# Reading side-chain replacements in a minibinder for a NolW-like domain

A glutamine, able both to donate and to accept hydrogen bonds, stands among the valines and isoleucines on the strands of this target, a NolW-like domain-containing protein from Nitrobacteraceae.

Target sequence: MADSNASQQFIVQGDPVQSGQLSEHLQREPGVKRVAQVAPDVVILSMTQTQADRLKSTFATLVVEPDSALKPFDAD

Starting minibinder, 83 residues: SMDELHKKGIRSNIRGIKEKLEEVKRYNPKAERIFKELLEEGIELFKAGGDLKEINKVLVNLLLNIAEFLEKARAEAKKMGLL

Predicted starting complex, target first:
């Protein structure tokens, strides 16, 4: 049974990613890992749902969506 | 609601993919055509009023795949002295 407080991957998108405000916030969130910087304003983070909820509360302009599996597009 | 934020993100993703495709084309025109076709499918779903969360997920995945392609292409070009 999955631990509801376990880290999972989230798509995080919006101006706070690009401005550096997200990075400043994450300094206060131990255990959050930056999985991939997909675009200047889009990052994939590994964090708990509790951390994701705090992020949504902190930044009203962020899209924060769970993505339990982002698969690389293997066109080869 | 969150719908407007998703739409903004989708438009930003479409713009970002188009910009990256210009660089993809310089390395591999065949790859550019493949990625562009996937982008066009996402755009058509967005125009048709499709599920915004799913469209955004598809576009983020496309961005990730293009970013990985470009990372490999840039590394190979640097190795060959083209950068």
């Amino acid at each position: 049974m999955a631990d509801s407080n376990a880290s999972q991957q989230f798509i995080v998108q919006g101006d706070p990613v690009q401005s550096g405000q997200l990075s400043e916030h994450l300094q206060r969130e131990p255990g959050v890992k930056r999985v991939a910087q997909v675009a200047p304003d889009v990052v994939i983070l590994s964090m708990t749902q509790t951390q994701a909820d705090r992020l949504k509360s902190t930044f009203a302009t962020l899209v924060v969506e769970p993505d339990s599996a982002l698969k690389p597009f293997d066109a080869d | 609601s969150m719908d407007e934020l998703h739409k903004k993100g989708i438009r930003s993703n479409i713009r970002g993919i188009k910009e990256k495709l210009e660089e993809v084309k310089r390395y591999n025109p065949k790859a550019e055509r493949i990625f562009k076709e996937l982008l066009e499918e996402g755009i058509e779903l967005f125009k048709a009023g499709g599920d915004l969360k799913e469209i955004n997920k598809v576009l983020v995945n496309l961005l990730l795949n293009i970013a990985e392609f470009l990372e490999k292409a840039r590394a190979e070009a640097k190795k060959m002295g083209l950068l």

All structures here are computer models, and all binding effects are predicted from them rather than measured. Each step alters the reference, meaning the best design so far. Residues belong to the binder unless marked as the target's.

## Lys8→Phe/Ala67→Glu

Could Lys8→Phe/Ala67→Glu give the binder a tighter hold on the target?

Prediction: No, a looser hold. Helix 1 trades a positive charge for an aromatic ring, and helix 3 gains a negative charge. Neither design can be placed reliably on the target, so contacts offer no explanation.

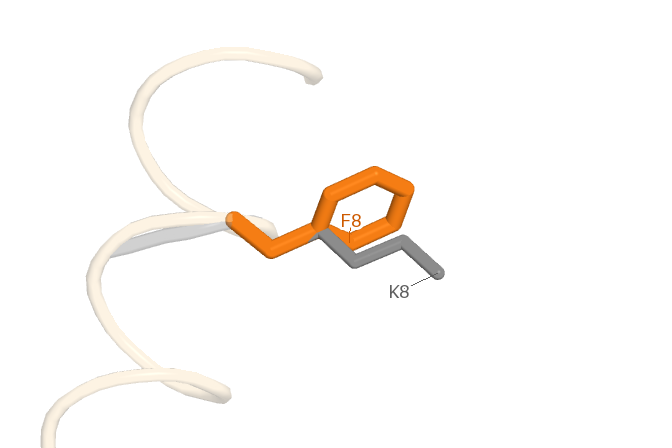
Lys8→Phe, with the old binder overlaid on the new pose: old side chain gray, new one orange, and no target residue (otherwise blue) close enough to draw. These views use one predicted model apiece and draw its polar contacts as dashes; the text follows the consensus of the predictions, so the two can differ.

## Asn13→Gln

Is Asn13→Gln an upgrade?

Prediction: No, a downgrade. This helix 1 side chain keeps its amide and grows by one carbon. Length may matter here, although the binding geometry is too uncertain to show why.

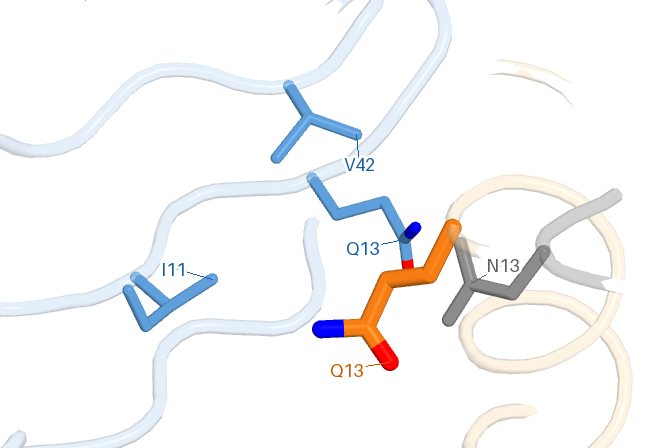
Asn13→Gln with target Ile11, Gln13 and Val42.

## Leu63→Phe

How does the Leu63→Phe variant compare with the reference in predicted affinity?

Prediction: It falls short. A branched hydrophobic group on helix 3 becomes a larger, flat ring, but there is no dependable model of what either touches.

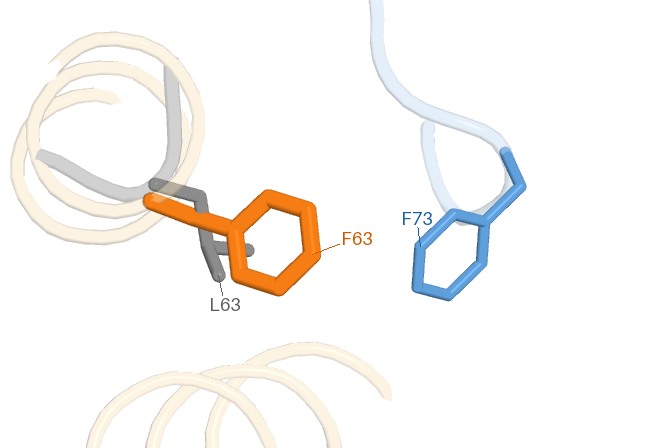
Leu63→Phe with target Phe73, the old binder overlaid on the new pose.

## Leu38→Lys/Leu64→Tyr

What is the call on Leu38→Lys/Leu64→Tyr: keep, cut, or indifferent?

Prediction: Cut; modelled binding worsens. Leucines on helices 2 and 3 give way to more polar side chains. With the binder's placement unresolved, the cause stays open.

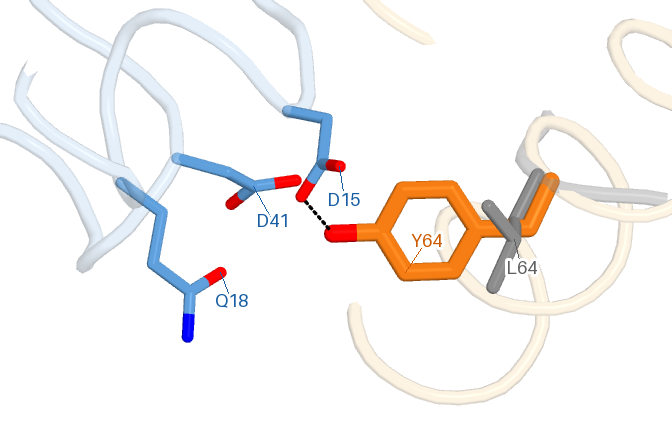
Leu64→Tyr in an overlay of both binders, with target Asp15, Gln18 and Asp41.

## Leu63→Met/Leu64→Phe

Does Leu63→Met/Leu64→Phe do anything to binding at all?

Prediction: Yes, it is expected to weaken it. These helix 3 neighbors stay hydrophobic while changing shape, and no trustworthy contacts emerge to account for the loss.

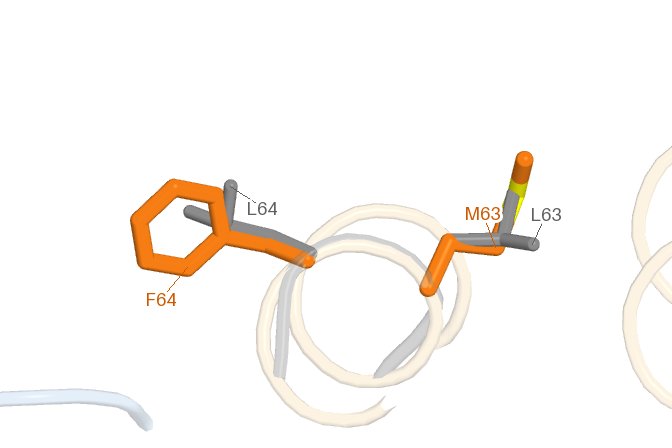
Leu63→Met/Leu64→Phe in overlay, with no target residue near enough to draw.

## Ser12→Thr/Asn65→Met

What does Ser12→Thr/Asn65→Met mean for target engagement?

Prediction: Probably weaker engagement. Helix 1 gains a methyl group, and helix 3 swaps an amide for a thioether. How the binder sits remains unclear, as does each replacement's share.

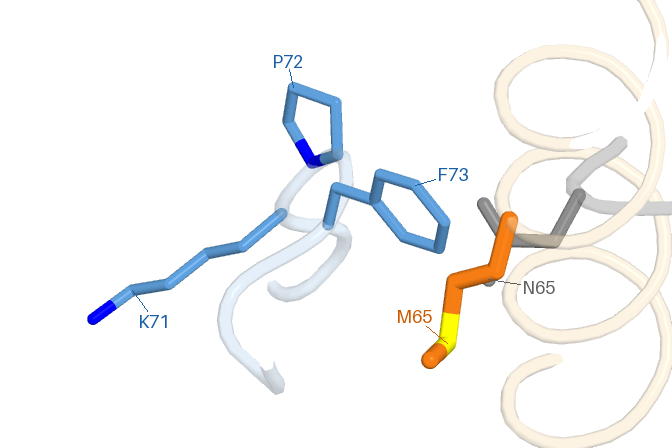
Asn65→Met with target Lys71, Pro72 and Phe73.

## Asn56→Glu/Ala67→Leu

Could Asn56→Glu/Ala67→Leu tighten the binder's hold?

Prediction: No, the computed hold is looser. Helix 3 takes on a negative charge and extra hydrophobic bulk, without settling into an arrangement that would explain the result.

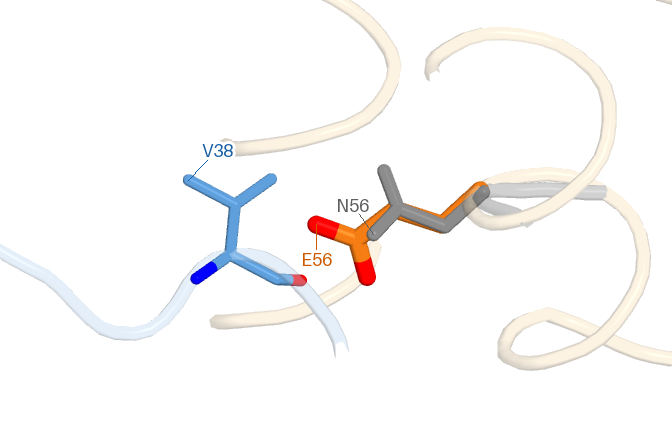
Asn56→Glu in overlay, with target Val38.

## Lys20→Met/Lys53→Gln

Is Lys20→Met/Lys53→Gln an upgrade?

Prediction: No, a downgrade. Helices 1 and 3 each lose a positive charge. That could reduce attraction to an acidic target, though no reliable contacts support the idea. The starting design is still the reference.

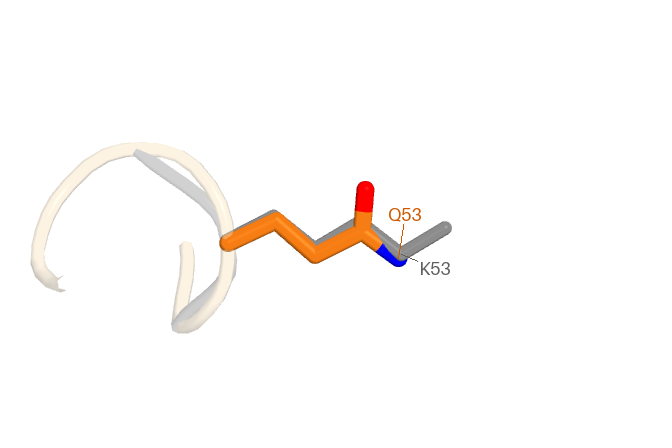
Lys53→Gln in overlay, with no target residue within drawing range.

## Asn61→His

How does the Asn61→His variant compare with the reference in modelled affinity?

Prediction: It outperforms the reference by a wide margin and takes its place. The binder now has a well-defined position, in which His61 on helix 3 hydrogen-bonds to target Asp67 and rests against both that residue and target Leu70. Histidine offers polar nitrogens within a flat ring, which plausibly suits a loop presenting an acid near a hydrophobic side chain.

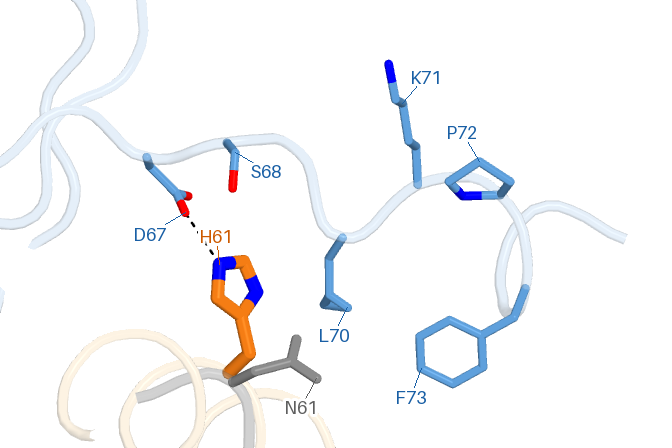
Asn61→His with target residues including Asp67, Ser68 and Leu70.

## His61→Lys

Keep, cut, or indifferent: which fits His61→Lys?

Prediction: Cut; computed binding worsens sharply. Lysine only grazes target Asp67, giving up the hydrogen bond and the contact with target Leu70. Binder Val60 also loses touch with target Val38. A positive charge on a flexible chain seems a poor substitute for the ring, even near an acid.

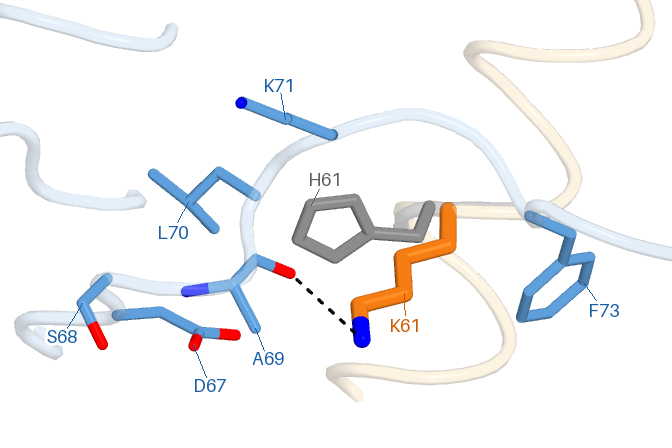
His61→Lys with target residues including Asp67, Leu70 and Phe73.

## His6→Arg/Val58→Tyr

Does His6→Arg/Val58→Tyr affect binding at all?

Prediction: Yes, it is expected to strengthen it, and both replacements carry forward. On helix 1, Arg6 keeps histidine's contact with target Val63 and turns a hydrogen bond with target Glu65 into a salt bridge. Binder Met2 now also meets target Val63, while binder Lys53 loses its own bridge to target Glu65.

Position 58 on helix 3 has no consistent partner before or after this step. Arginine offers the more visible explanation, but neither replacement is tested alone.

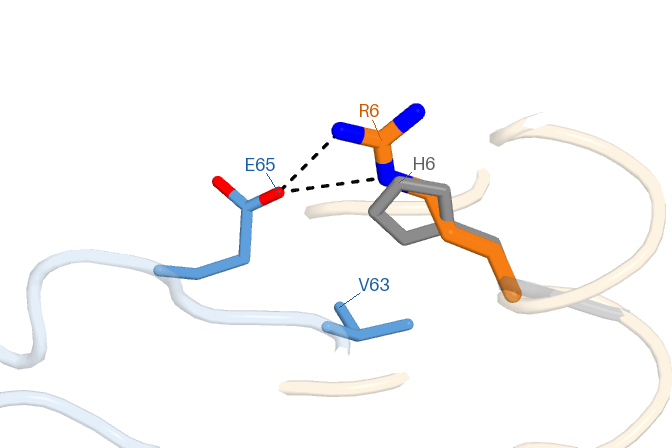
His6→Arg with target Val63 and Glu65.

## Leu38→Tyr

What follows from Leu38→Tyr for target engagement?

Prediction: Probably no change, so Leu38 stays. Tyrosine reaches from helix 2 to target Phe73, where leucine has no lasting contact. Binder Leu62 and Asn65 also meet that ring, and binder His61 regains contact with target Leu70. Why this extra packing brings no benefit is unclear.

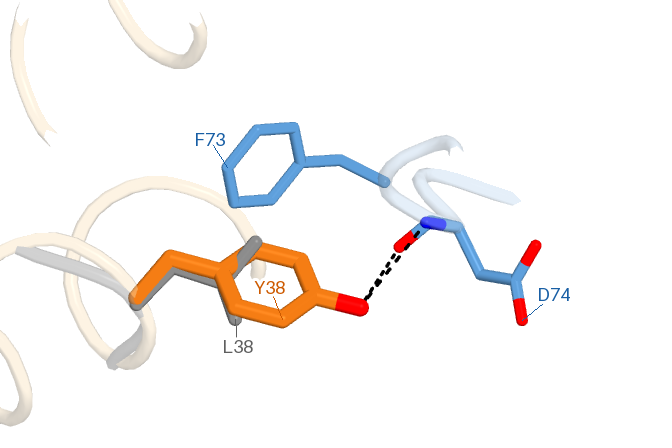
Leu38→Tyr in overlay, with target Phe73 and Asp74.

## Ile34→Lys/Ala67→Asn

Could Ile34→Lys/Ala67→Asn give the binder a tighter hold?

Prediction: Yes, a tighter modelled hold, making this the new reference. Where alanine has no regular partner, Asn67 on helix 3 hydrogen-bonds to the backbone of target Val38. A short amide is well suited to pairing with a strand's exposed backbone. Position 34 on helix 2 makes no sustained target contact as either residue, yet an indirect contribution cannot be excluded.

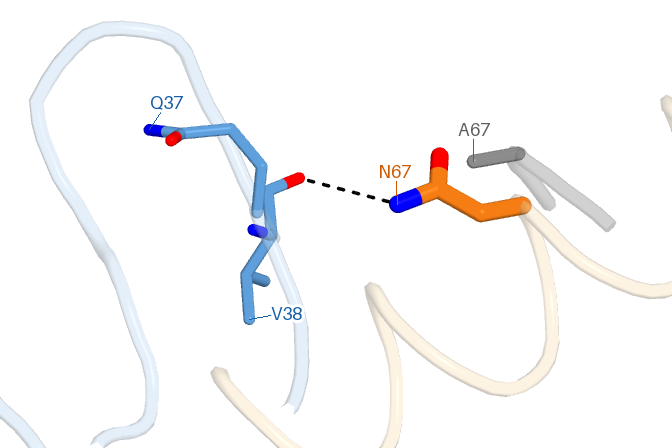
Ala67→Asn with target Gln37 and Val38.

## Asn13→Tyr

Is Asn13→Tyr an upgrade?

Prediction: No, a large downgrade. Tyrosine still hydrogen-bonds to target Gln13 and adds contact with target Val42, while binder Leu5 reaches target Val63. However, the backbone of binder Gly9 loses its hydrogen bond to target Gln13. The ring may disturb the close seating of helix 1, a reading consistent with glutamine, also larger than asparagine, faring worse here.

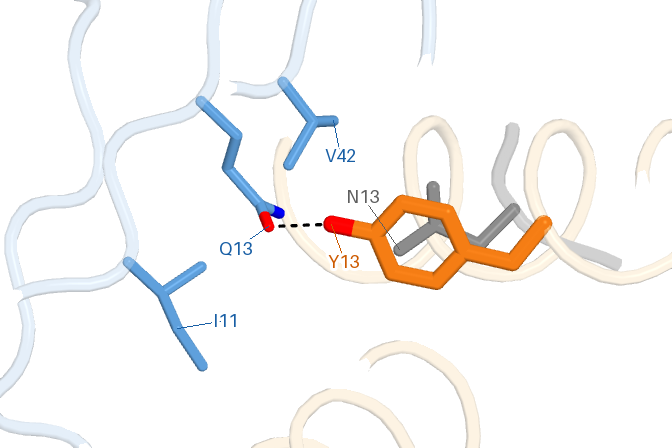
Asn13→Tyr with target Ile11, Gln13 and Val42.

## His61→Asn/Leu63→Arg

How does the expected affinity of His61→Asn/Leu63→Arg compare with that of the reference?

Prediction: It falls short. Asn61 lies against target Leu70 but lacks histidine's bond to target Asp67, and Arg63 touches target Val38 as leucine does. Binder Asn13 loses its bond to target Gln13, and binder Lys57 parts from target Leu70. The loss fits the earlier preference for His61, although placing a charge beside a valine may cost something too.

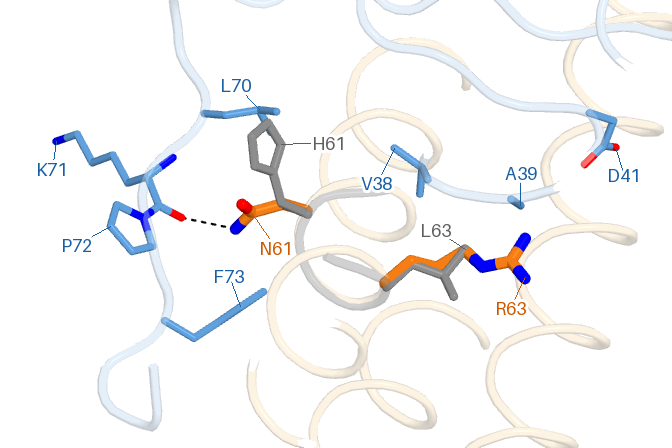
His61→Asn/Leu63→Arg with target residues including Val38, Asp41 and Leu70.

## Asn67→Tyr

What is the call on Asn67→Tyr: keep, cut, or indifferent?

Prediction: Cut; modelled binding worsens greatly. The hydrogen bond to the backbone of target Val38 disappears, and tyrosine merely brushes target Gln37. This single replacement suggests that the short amide matters, though the lost bond cannot be separated from the added bulk.

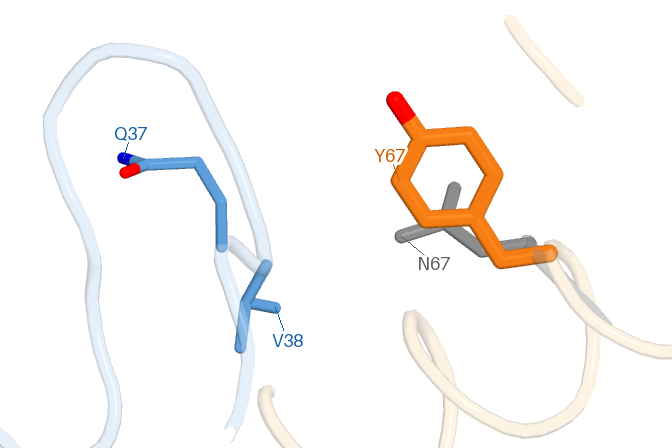
Asn67→Tyr with target Gln37 and Val38.

## Lys8→Asn/Lys53→Tyr

Does Lys8→Asn/Lys53→Tyr do anything to binding?

Prediction: Not really; it is computed to be neutral, and both lysines stay. Position 8 gives up a salt bridge with target Asp15. Tyr53 keeps lysine's contact with target Glu65 and also leans on target Pro66, hydrogen-bonding to its backbone. Contacts from binder Met2 to target Val63 and from binder Val60 to target Val42 lapse. Gains and losses may simply cancel.

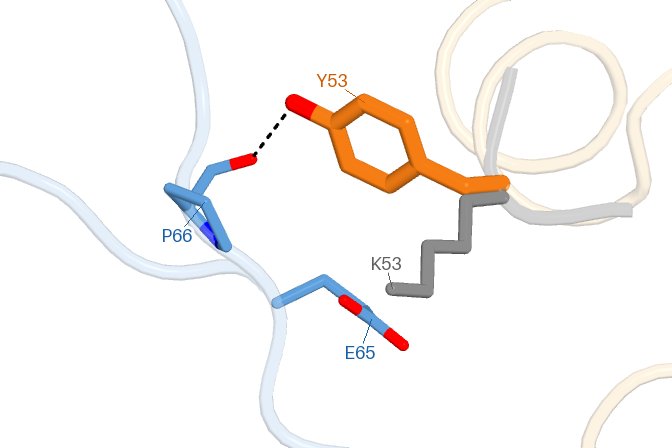
Lys53→Tyr with target Glu65 and Pro66.

## Leu5→His/Asn65→Trp

What is the consequence of Leu5→His/Asn65→Trp for target engagement?

Prediction: Probably no change, and the reference stands. On helix 1, histidine sits against target Thr61 as leucine does. On helix 3, neither asparagine nor tryptophan finds a stable partner, so the large ring apparently adds little to the interface.

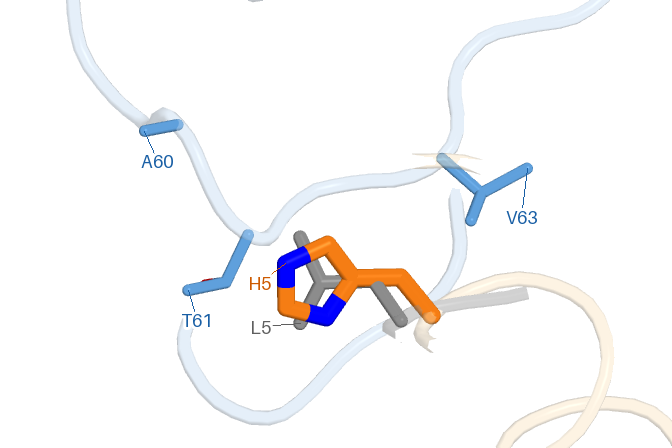
Leu5→His with target Ala60, Thr61 and Val63.

## His6→Arg/Ile34→Lys/Val58→Tyr/Asn61→His/Ala67→Asn

The best design of the series carries these five replacements and is predicted to bind far better than the start, with a well-defined modelled interface.

Final sequence: SMDELRKKGIRSNIRGIKEKLEEVKRYNPKAERKFKELLEEGIELFKAGGDLKEINKYLVHLLLNINEFLEKARAEAKKMGLL

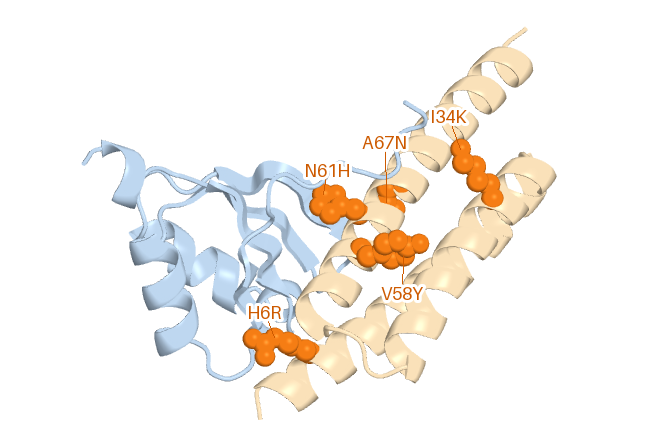
The whole final complex, with the target pale blue, the binder pale orange and the side chains that differ from the start as orange spheres.

## What this target wants from a binder

The predictions favor an interface carried by helices 1 and 3. Single replacements best support three polar residues: His61 for target Asp67, Asn13 for target Gln13, and Asn67 for the backbone of target Val38. Binder Asn56 and the Gly9 backbone also bond to that glutamine.

In the final model, hydrophobic Val60, Leu63 and Leu64 cover target Val38, Tyr58 lies against target Phe73, and Lys57 spans target Ile11 and Leu70. Positively charged Arg6 and Lys8 pair with target Glu65 and Asp15, respectively, though neither bridge is tested in isolation.

The predictions argue against enlarging Asn13, putting lysine or asparagine at position 61, or placing phenylalanine at 63 or tyrosine at 67. Aromatic rings tried at 5, 38, 53 and 65 bring no net gain. Overall, they favor polar side chains of suitable reach around a compact hydrophobic patch.